Nanobody mutations against a cyanobacterial plasmid maintenance system killer family protein

The site on this plasmid maintenance system killer family protein poses a problem of mixed chemistry. Hydrophobic side chains and exposed strand backbone lie among acidic and basic residues, so a binder has to cover nonpolar surface without leaving polar groups short of partners.

Target sequence: MIRSAGDKRTKRFLEGDRVKECEQISRKAQLLLRQLNRAKTLQDVSSPRYNRLHQLKGELKEFYSLSIDKQYRIIFRWDSENGDAHDVGITDYH

Starting nanobody (VHH): QVQLVESGGGLVQAGGSLRLSCAASGRLFRTYAIAWFRQAPGKEREFVAAVNRGGRTEYADSVKGRFTISRDNAKNTVFLQMNSLKPEDTAVYYCAAGFLFSGARKPDYLSYWGQGTQVTVSS

Structure prediction before any mutation:
């Protein structure tokens, strides 16, 4: 379950507010966020393969990434003990 | 949540150089794009430069070639090296953070802001 957003803009988006900066990806992002919110394990978001679930490297190793498209991704910290996602953010590759 | 603290501002003669630092607290620093903005008296806050978490940069045309933004993720710090300073560079400089690098030119897209550091360039 999603427990926290990593910034104020993502928090507004998760609360159902229209966020102009995310408008072009809003539908895909909402579908992924609903899947993440229902997840009990990371495997629950590993399918379909175009989600491209992977762990970030180095000092971000607590974080995982899900692809929205070629430019945008969802990042989050995963608590495997409770099945919760924290610090959820919509970010871009560029 | 994250806290941003700017430092390195001061008084410098035209043609001189100054290095600003933006120190961040919290584990999310490395996930953010970081931007510098500046605000001169009586003017609106304007974009200066930005760097994404992967090191890609953007610059305002007015500073391109003179200013260099960089980040040191080991120190949780972003730097703005300002060379060939001009009196028109005089402003309060702010660092700001958000997840969207593509939106870093717009103040409304940035969720967290530092308190600012004064840069004064004398002729």
């Amino acid at each position: 379950m999603i427990r926290s957003a990593g910034d104020k803009r993502t928090k507004r988006f998760l609360e159902g507010d229209r966020v102009k900066e995310c408008e072009q990806i809003s539908r895909k992002a909402q579908l992924l966020l609903r899947q993440l919110n229902r997840a009990k394990t990371l495997q629950d978001v590993s399918s379909p393969r175009y989600n491209r679930l992977h762990q970030l490297k180095g000092e971000l190793k607590e974080f995982y990434s899900l692809s929205i498209d070629k430019q945008y991704r969802i990042i989050f910290r995963w608590d495997s003990e409770n099945g919760d996602a924290h610090d959820v953010g919509i970010t871009d590759y560029h | 949540q994250v806290q941003l603290v700017e430092s390195g501002g001061g008084l410098v003669q035209a043609g001189g150089s100054l290095r600003l630092s933006c120190a961040a607290s919290g584990r999310l620093f490395r996930t953010y794009a970081i931007a510098w903005f500046r605000q001169a008296p009586g003017k609106e806050r304007e974009f200066v430069a930005a760097v994404n978490r992967g090191g890609r940069t953007e610059y305002a045309d007015s500073v391109k070639g003179r200013f260099t933004i960089s980040r040191d993720n080991a120190k949780n710090t972003v730097f703005l090296q300002m060379n060939s300073l001009k009196p028109e560079d005089t402003a309060v400089y702010y660092c700001a953070a958000g997840f969207l690098f593509s939106g870093a030119r717009k103040p409304d897209y940035l969720s967290y802001w530092g308190q600012g550091t004064q840069v004064t360039v004398s002729s």

Every structure and outcome here is a prediction from a structural model, and none has been verified by measurement. Residues are numbered sequentially along each chain, not by an antibody scheme. Each design is made from the baseline, the best sequence so far, and compared with it.

At the start, the nanobody's CDR1 loop lies against target Leu60, Phe63 and Ile75, CDR2 sits near the target's C-terminus, and CDR3 runs along target Thr91 and Asp92.

Design 1. Arg56Gln replaces a CDR2 arginine that rests against the target's terminal His94. The way I see it, the mutation is a non-event for predicted binding, and the baseline stays. Glutamine keeps the packing and adds a hydrogen bond to His94, suggesting that a neutral polar side chain serves about as well as a charged one.

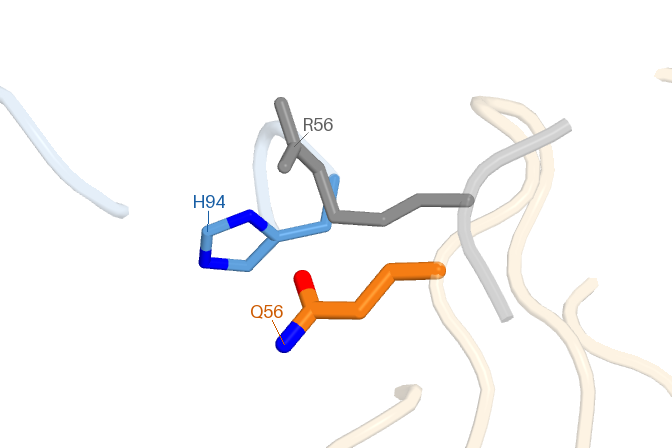
Arg56Gln beside target His94, with the old side chain in gray, the new one in orange and target residues in blue. These views use one predicted model apiece and draw its polar contacts as dashes; the discussion ignores those that don't recur across predictions.

Design 2. Phe101Val and Ser111Tyr both alter CDR3. Phe101 packs against target His94 and hydrogen bonds through its backbone to Asp92, while Ser111 touches target Asp7. My guess from the model is that the pair greatly weakens binding, and it is dropped. No reliable complex emerges. A β-branched valine might disturb the backbone pairing, or tyrosine might crowd Asp7, but the two effects cannot be separated.

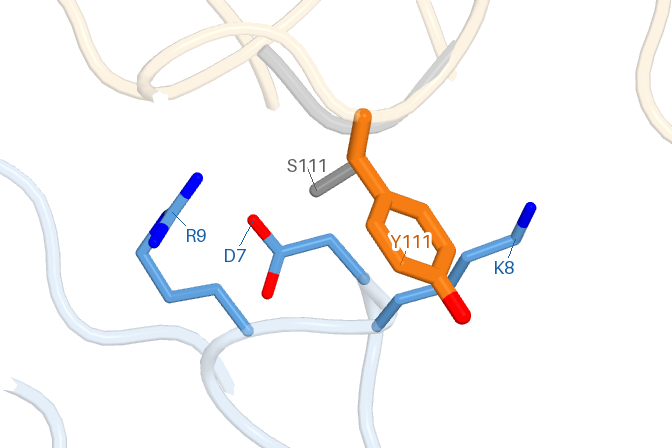
Ser111Tyr, laid onto the baseline's pose, near target Asp7, Lys8 and Arg9.

Design 3. Arg56Trp puts an indole at the CDR2 position beside target His94, and Leu100Phe enlarges a CDR3 residue that packs against target Tyr72 and Thr91. What these mutations do to predicted binding is weaken it, so neither is kept. The model cannot place the nanobody with confidence. Either rigid ring could be hard to accommodate where a more flexible side chain sat.

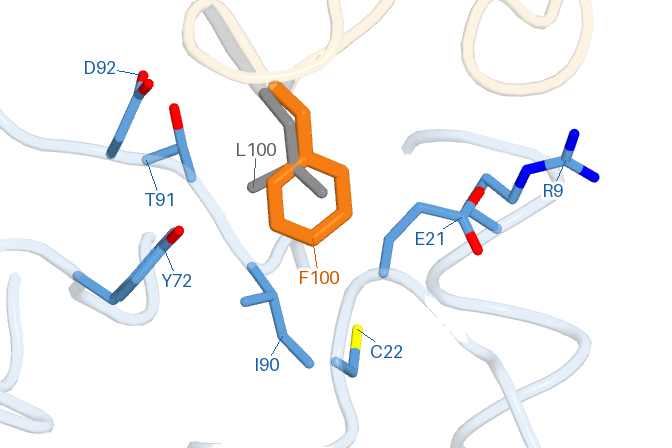
Leu100Phe among target residues including Tyr72, Ile90 and Thr91.

Design 4. Arg30Pro replaces a CDR1 residue that packs against target Glu59 and Leu60 and forms a salt bridge with Glu59. Arg53Leu replaces a CDR2 residue that hydrogen bonds to target Thr91 near the like charge of target Arg73. As I see it, the pair leaves predicted binding about level, and the baseline stands. Proline keeps the packing without the salt bridge, and leucine settles against target Tyr93. Nanobody Asn73 and Leu100 also pick up target Glu59 and Glu21, respectively. New packing and relief of repulsion may offset the lost polar bonds.

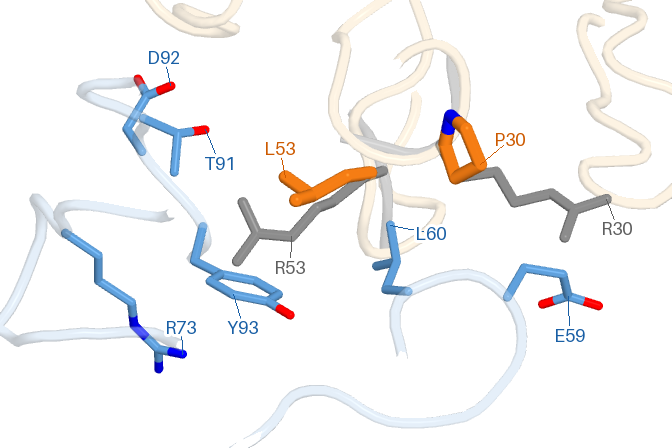
Arg30Pro and Arg53Leu with target residues including Glu59, Leu60, Arg73 and Tyr93.

Design 5. Ile34Leu changes a CDR1 residue with no steady target contact, and Ser111Ala removes the hydroxyl from the CDR3 serine beside target Asp7. My guess is that the pair sharply weakens modelled binding, and it is set aside. The pose becomes uncertain. The contacts do not explain so large a loss, though either mutation could alter how the loops are supported.

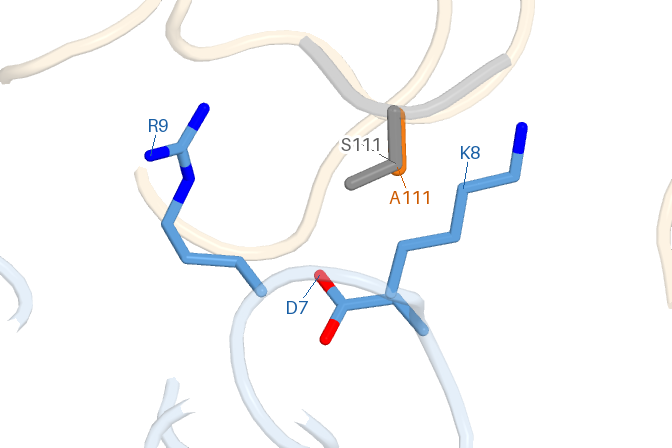
Ser111Ala, laid onto the baseline's pose, beside target Asp7, Lys8 and Arg9.

Design 6. Phe99Arg changes a central CDR3 residue whose ring covers target Gly6, Asp7, Ile75, Gly89 and Thr91, and whose backbone hydrogen bonds to Thr91. What it does to predicted binding is leave it about as is, and the baseline is unchanged. Arginine keeps the backbone bond and the packing on Gly6, Asp7 and Ile75. It gives up packing on Gly89 and Thr91 but hydrogen bonds to the backbone of target Asp87, apparently an even trade.

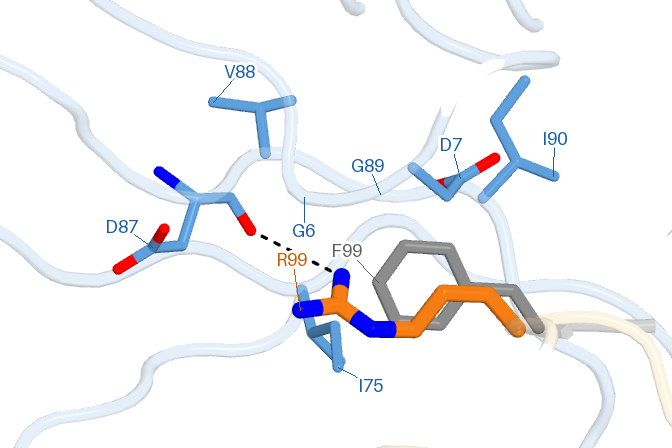
Phe99Arg with target residues including Gly6, Asp7, Ile75 and Asp87.

Design 7. Arg30Trp swaps the CDR1 arginine that contacts target Glu59 and Leu60 for a large aromatic. The way I see it, this is a loss for predicted binding, and it is not carried forward. The model finds no convincing placement. Since proline is tolerated in design 4, albeit with a second mutation, the indole's bulk is a likelier cause than the missing salt bridge alone.

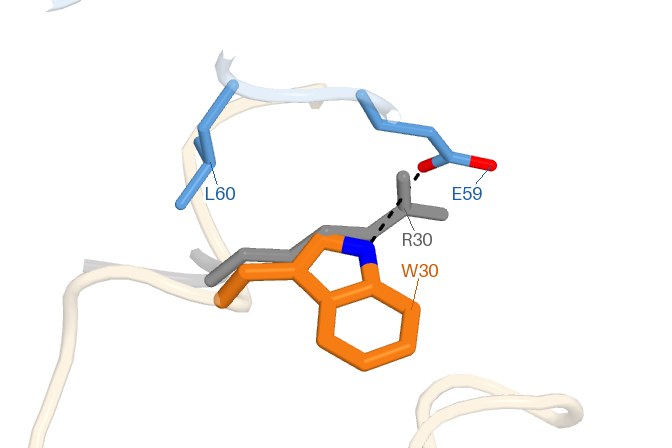
Arg30Trp next to target Glu59 and Leu60.

Design 8. Asn52His changes a CDR2 residue that only grazes target Tyr93 and His94. My guess from the prediction is that it weakens binding, so asparagine stays. The complex is no longer well defined. Such light contacts explain little, though an imidazole may fit poorly between the loop and the target's tail.

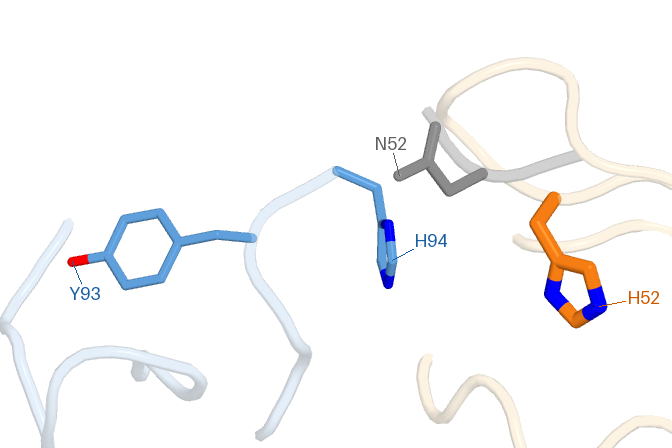
Asn52His near target Tyr93 and His94.

Design 9. Tyr32Asn shortens a CDR1 side chain that hydrogen bonds to the backbone of target Gly6. What it does to computed binding is weaken it severely, and it is discarded. No dependable pose results. Asparagine can donate a hydrogen bond, but it is probably too short to deliver one to Gly6.

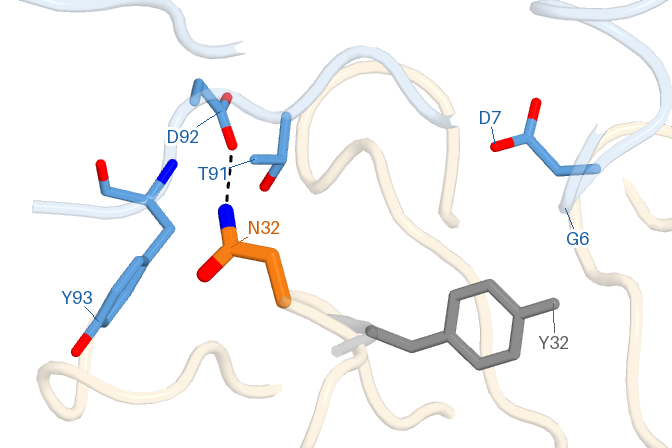
Tyr32Asn with target residues including Gly6 and Asp7.

Design 10. Arg30Gln neutralizes the CDR1 partner of target Glu59, and Ser111Asp puts a carboxylate in CDR3 beside target Asp7. I see the pair as a loss for predicted binding, and the baseline stays. The docking is left unresolved. Both mutations make the nanobody more negative next to a target acid, which is a plausible cost, though neither is tested alone.

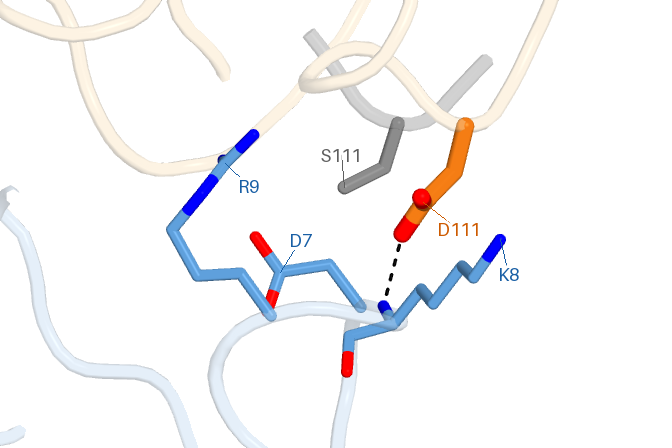
Ser111Asp near target Asp7, Lys8 and Arg9.

Design 11. Leu100Arg puts a charge on the CDR3 residue that packs against target Tyr72 and Thr91. My guess is that it greatly weakens predicted binding, so leucine is retained. The model settles on no trustworthy arrangement. The spot seems to suit a compact nonpolar side chain, and burying a guanidinium there would carry a desolvation cost.

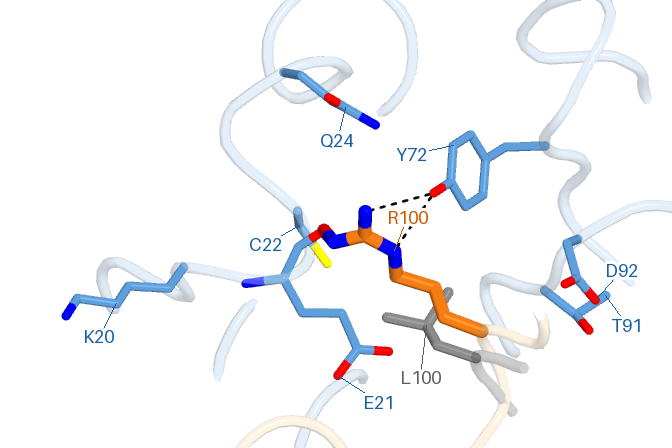
Leu100Arg among target residues including Glu21, Tyr72 and Thr91.

Design 12. Arg30Tyr places a ring in CDR1 where arginine meets target Glu59 and Leu60, together with Ser111Asp in CDR3 beside target Asp7. What the pair does to modelled binding is weaken it greatly, and it is dropped. Again the pose is unreliable. The loss exceeds that of design 10, which differs only in having glutamine at position 30, supporting the idea that large rings suit this position poorly.

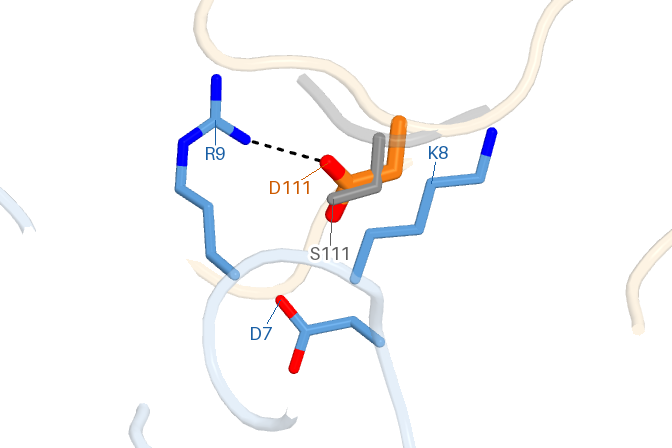
Ser111Asp with target Asp7, Lys8 and Arg9.

Design 13. Gly98Arg adds a long side chain near the start of CDR3, where glycine just brushes target Asp7. The way I see it, this is a large loss for predicted binding, and glycine stays. No credible complex forms in the model, despite the prospect of a salt bridge. The loop may need glycine's small size or its backbone freedom.

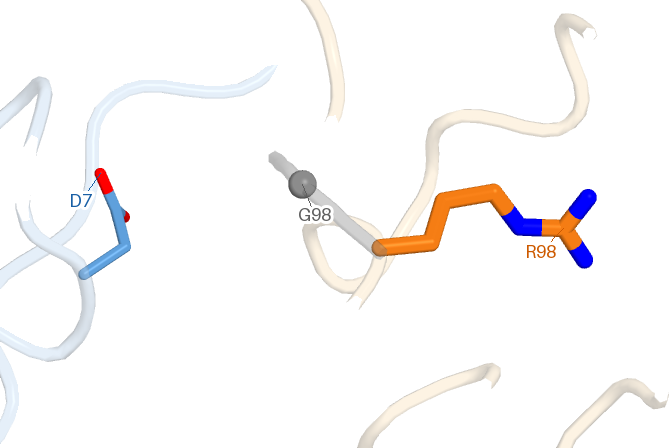
Gly98Arg beside target Asp7.

Design 14. Phe99Tyr adds a hydroxyl to the CDR3 ring lying over target Gly6, Asp7, Ile75, Gly89 and Thr91. My guess from the model is that it strengthens binding, and it becomes the baseline. Tyrosine keeps the packing on all but Thr91, holds its backbone bond to that residue and gains another to Asp7. It also hydrogen bonds to the backbone of target Asp87. Arginine reaches that backbone too, but tyrosine does so while keeping a flat ring over Gly89, which may be the difference.

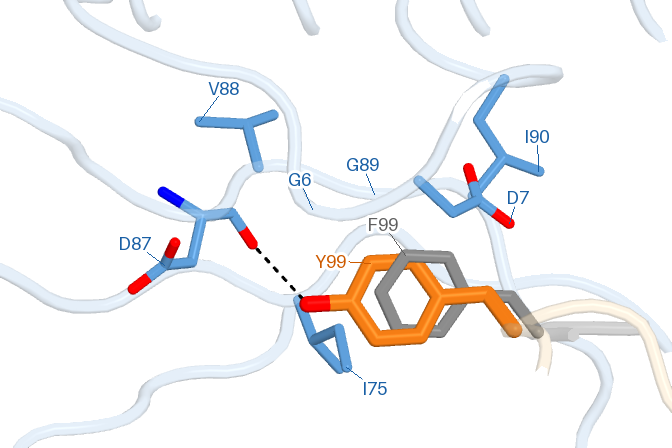
Phe99Tyr with target residues including Gly6, Ile75, Asp87 and Gly89.

Design 15. Arg53Phe changes a CDR2 residue that, in this baseline, only skims target Leu56, Ile75 and Thr91. What it does to predicted binding is weaken it, so arginine remains. Phenylalanine makes just a faint contact with Thr91. It may expose a hydrophobic ring without finding the packing on target Tyr93 that leucine finds in design 4.

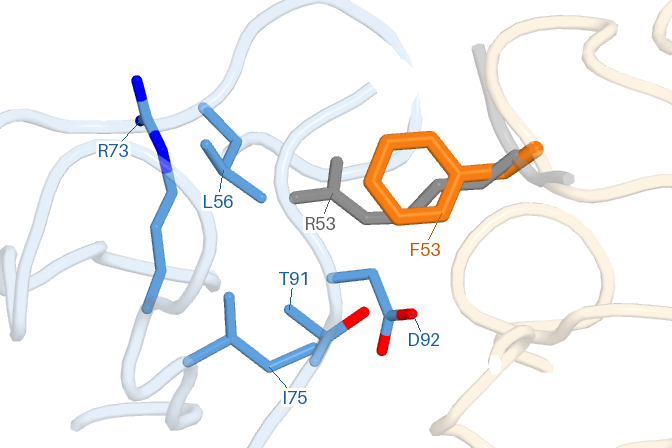
Arg53Phe near target residues including Leu56, Arg73, Ile75 and Thr91.

Design 16. Arg27Thr removes a CDR1 salt bridge with target Glu62, and Gly54Arg adds a side chain at a CDR2 position with no steady target contact. As I see it, the pair is a gain for predicted binding, and both mutations enter the baseline. Thr27 makes no lasting contact, while Arg54 packs against target Tyr93. In CDR3, Tyr99 regains packing on target Thr91 but loses its backbone bond to Asp7, Leu100 meets target Asp92, and Tyr109 lets go of target Glu21. The Tyr93 contact may help, but neither mutation can be credited alone.

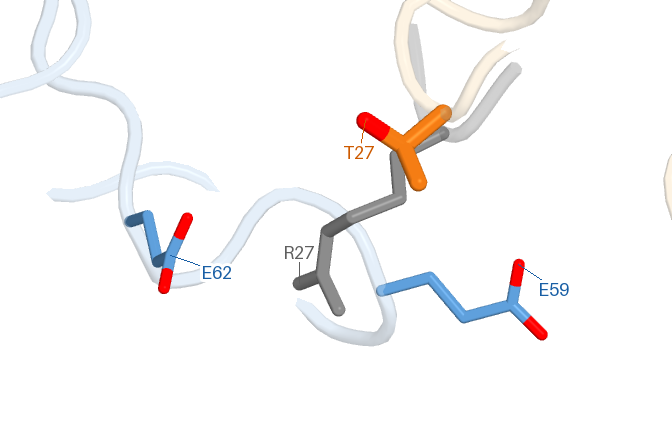
Arg27Thr near target Glu59 and Glu62.

Design 17. Tyr32Arg replaces the CDR1 tyrosine that hydrogen bonds to the backbone of target Gly6. My guess is that it strengthens modelled binding, and it joins the baseline. Arginine keeps the Gly6 bond and adds a salt bridge with target Asp87. Nanobody Tyr99 gains a hydrogen bond to Asp87 as well, Thr27 now touches target Phe63, and Leu100 loses a contact with target Arg9. Arginine seems to offer the reach that asparagine lacks, plus a complementary charge.

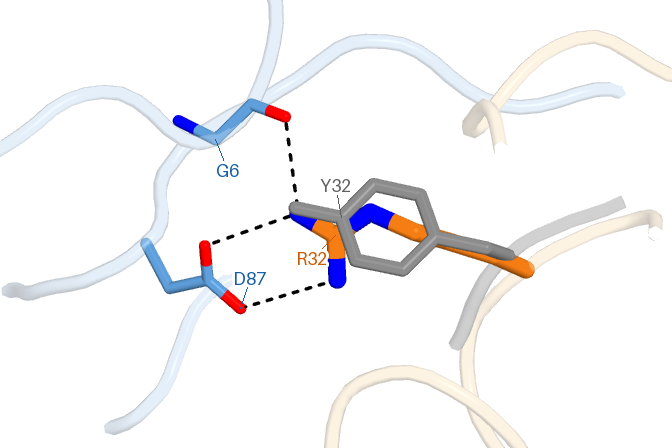
Tyr32Arg with target Gly6 and Asp87.

Design 18. Arg32Leu replaces the CDR1 link to target Gly6 and Asp87, and Leu100Gln changes the CDR3 residue now packed against target Tyr72, Ile90 and Thr91. What the pair does to predicted binding is weaken it greatly, and neither is kept. Leu32 has no steady contact, while Gln100 trades packing for hydrogen bonds to target Arg9 and the Ile90 backbone. Nanobody Leu28 gains target Phe63 and Asp87, but Thr27 loses Phe63, and Thr31 and Tyr99 both lose target Ile75. Either mutation could be responsible, as each echoes an earlier loss at its position.

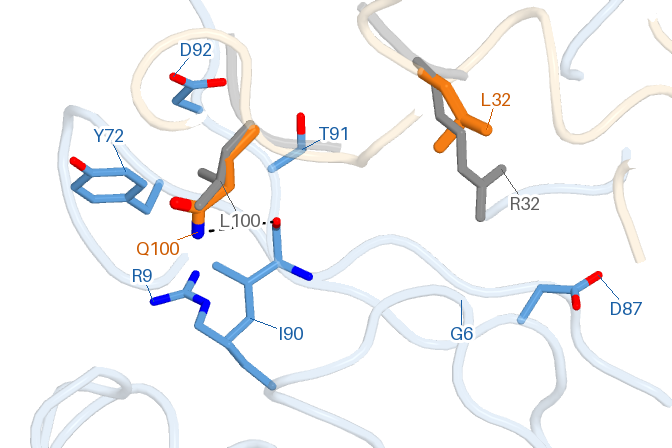
Arg32Leu and Leu100Gln with target residues including Gly6, Arg9, Tyr72, Asp87 and Ile90.

The best sequence overall is design 17, which carries Arg27Thr, Tyr32Arg, Gly54Arg and Phe99Tyr. It is predicted to bind far better than the starting nanobody, and its interface is modelled with confidence.

Final nanobody: QVQLVESGGGLVQAGGSLRLSCAASGTLFRTRAIAWFRQAPGKEREFVAAVNRRGRTEYADSVKGRFTISRDNAKNTVFLQMNSLKPEDTAVYYCAAGYLFSGARKPDYLSYWGQGTQVTVSS

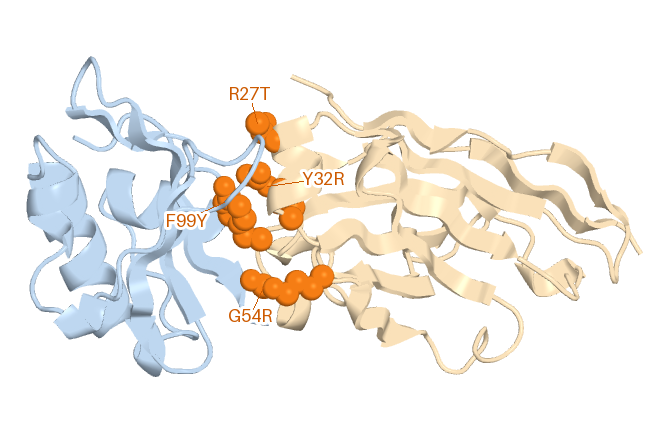
The whole final complex, with the target in pale blue, the nanobody in pale orange and the side chains that differ from the start as orange spheres.

For this target, the predictions favor a binder that engages Gly6 and Asp87 from two loops. Nanobody position 32 wants a long hydrogen bond donor, with arginine the best tried. Position 99 wants a ring with a polar tip, and tyrosine both covers target Gly6, Ile75 and Gly89 and bonds to Asp87. Position 100 favors leucine against target Tyr72, Ile90 and Thr91.

Around this core, the favored design pairs the backbone of nanobody residues 99, 101 and 102 with target Thr91 and Asp92. Its Thr31 packs against target Leu60, Phe63 and Ile75, and its Arg30 pairs with target Glu59. Nanobody Asn52 and Arg54 hydrogen bond to the backbone of target His94 and Tyr93, respectively.

The predictions argue against large rings at nanobody positions 30 and 53, histidine at 52, short side chains at 32, and arginine at 98 or 100. Ser111 is best left alone, since every design that changes it fares worse, though always alongside another mutation.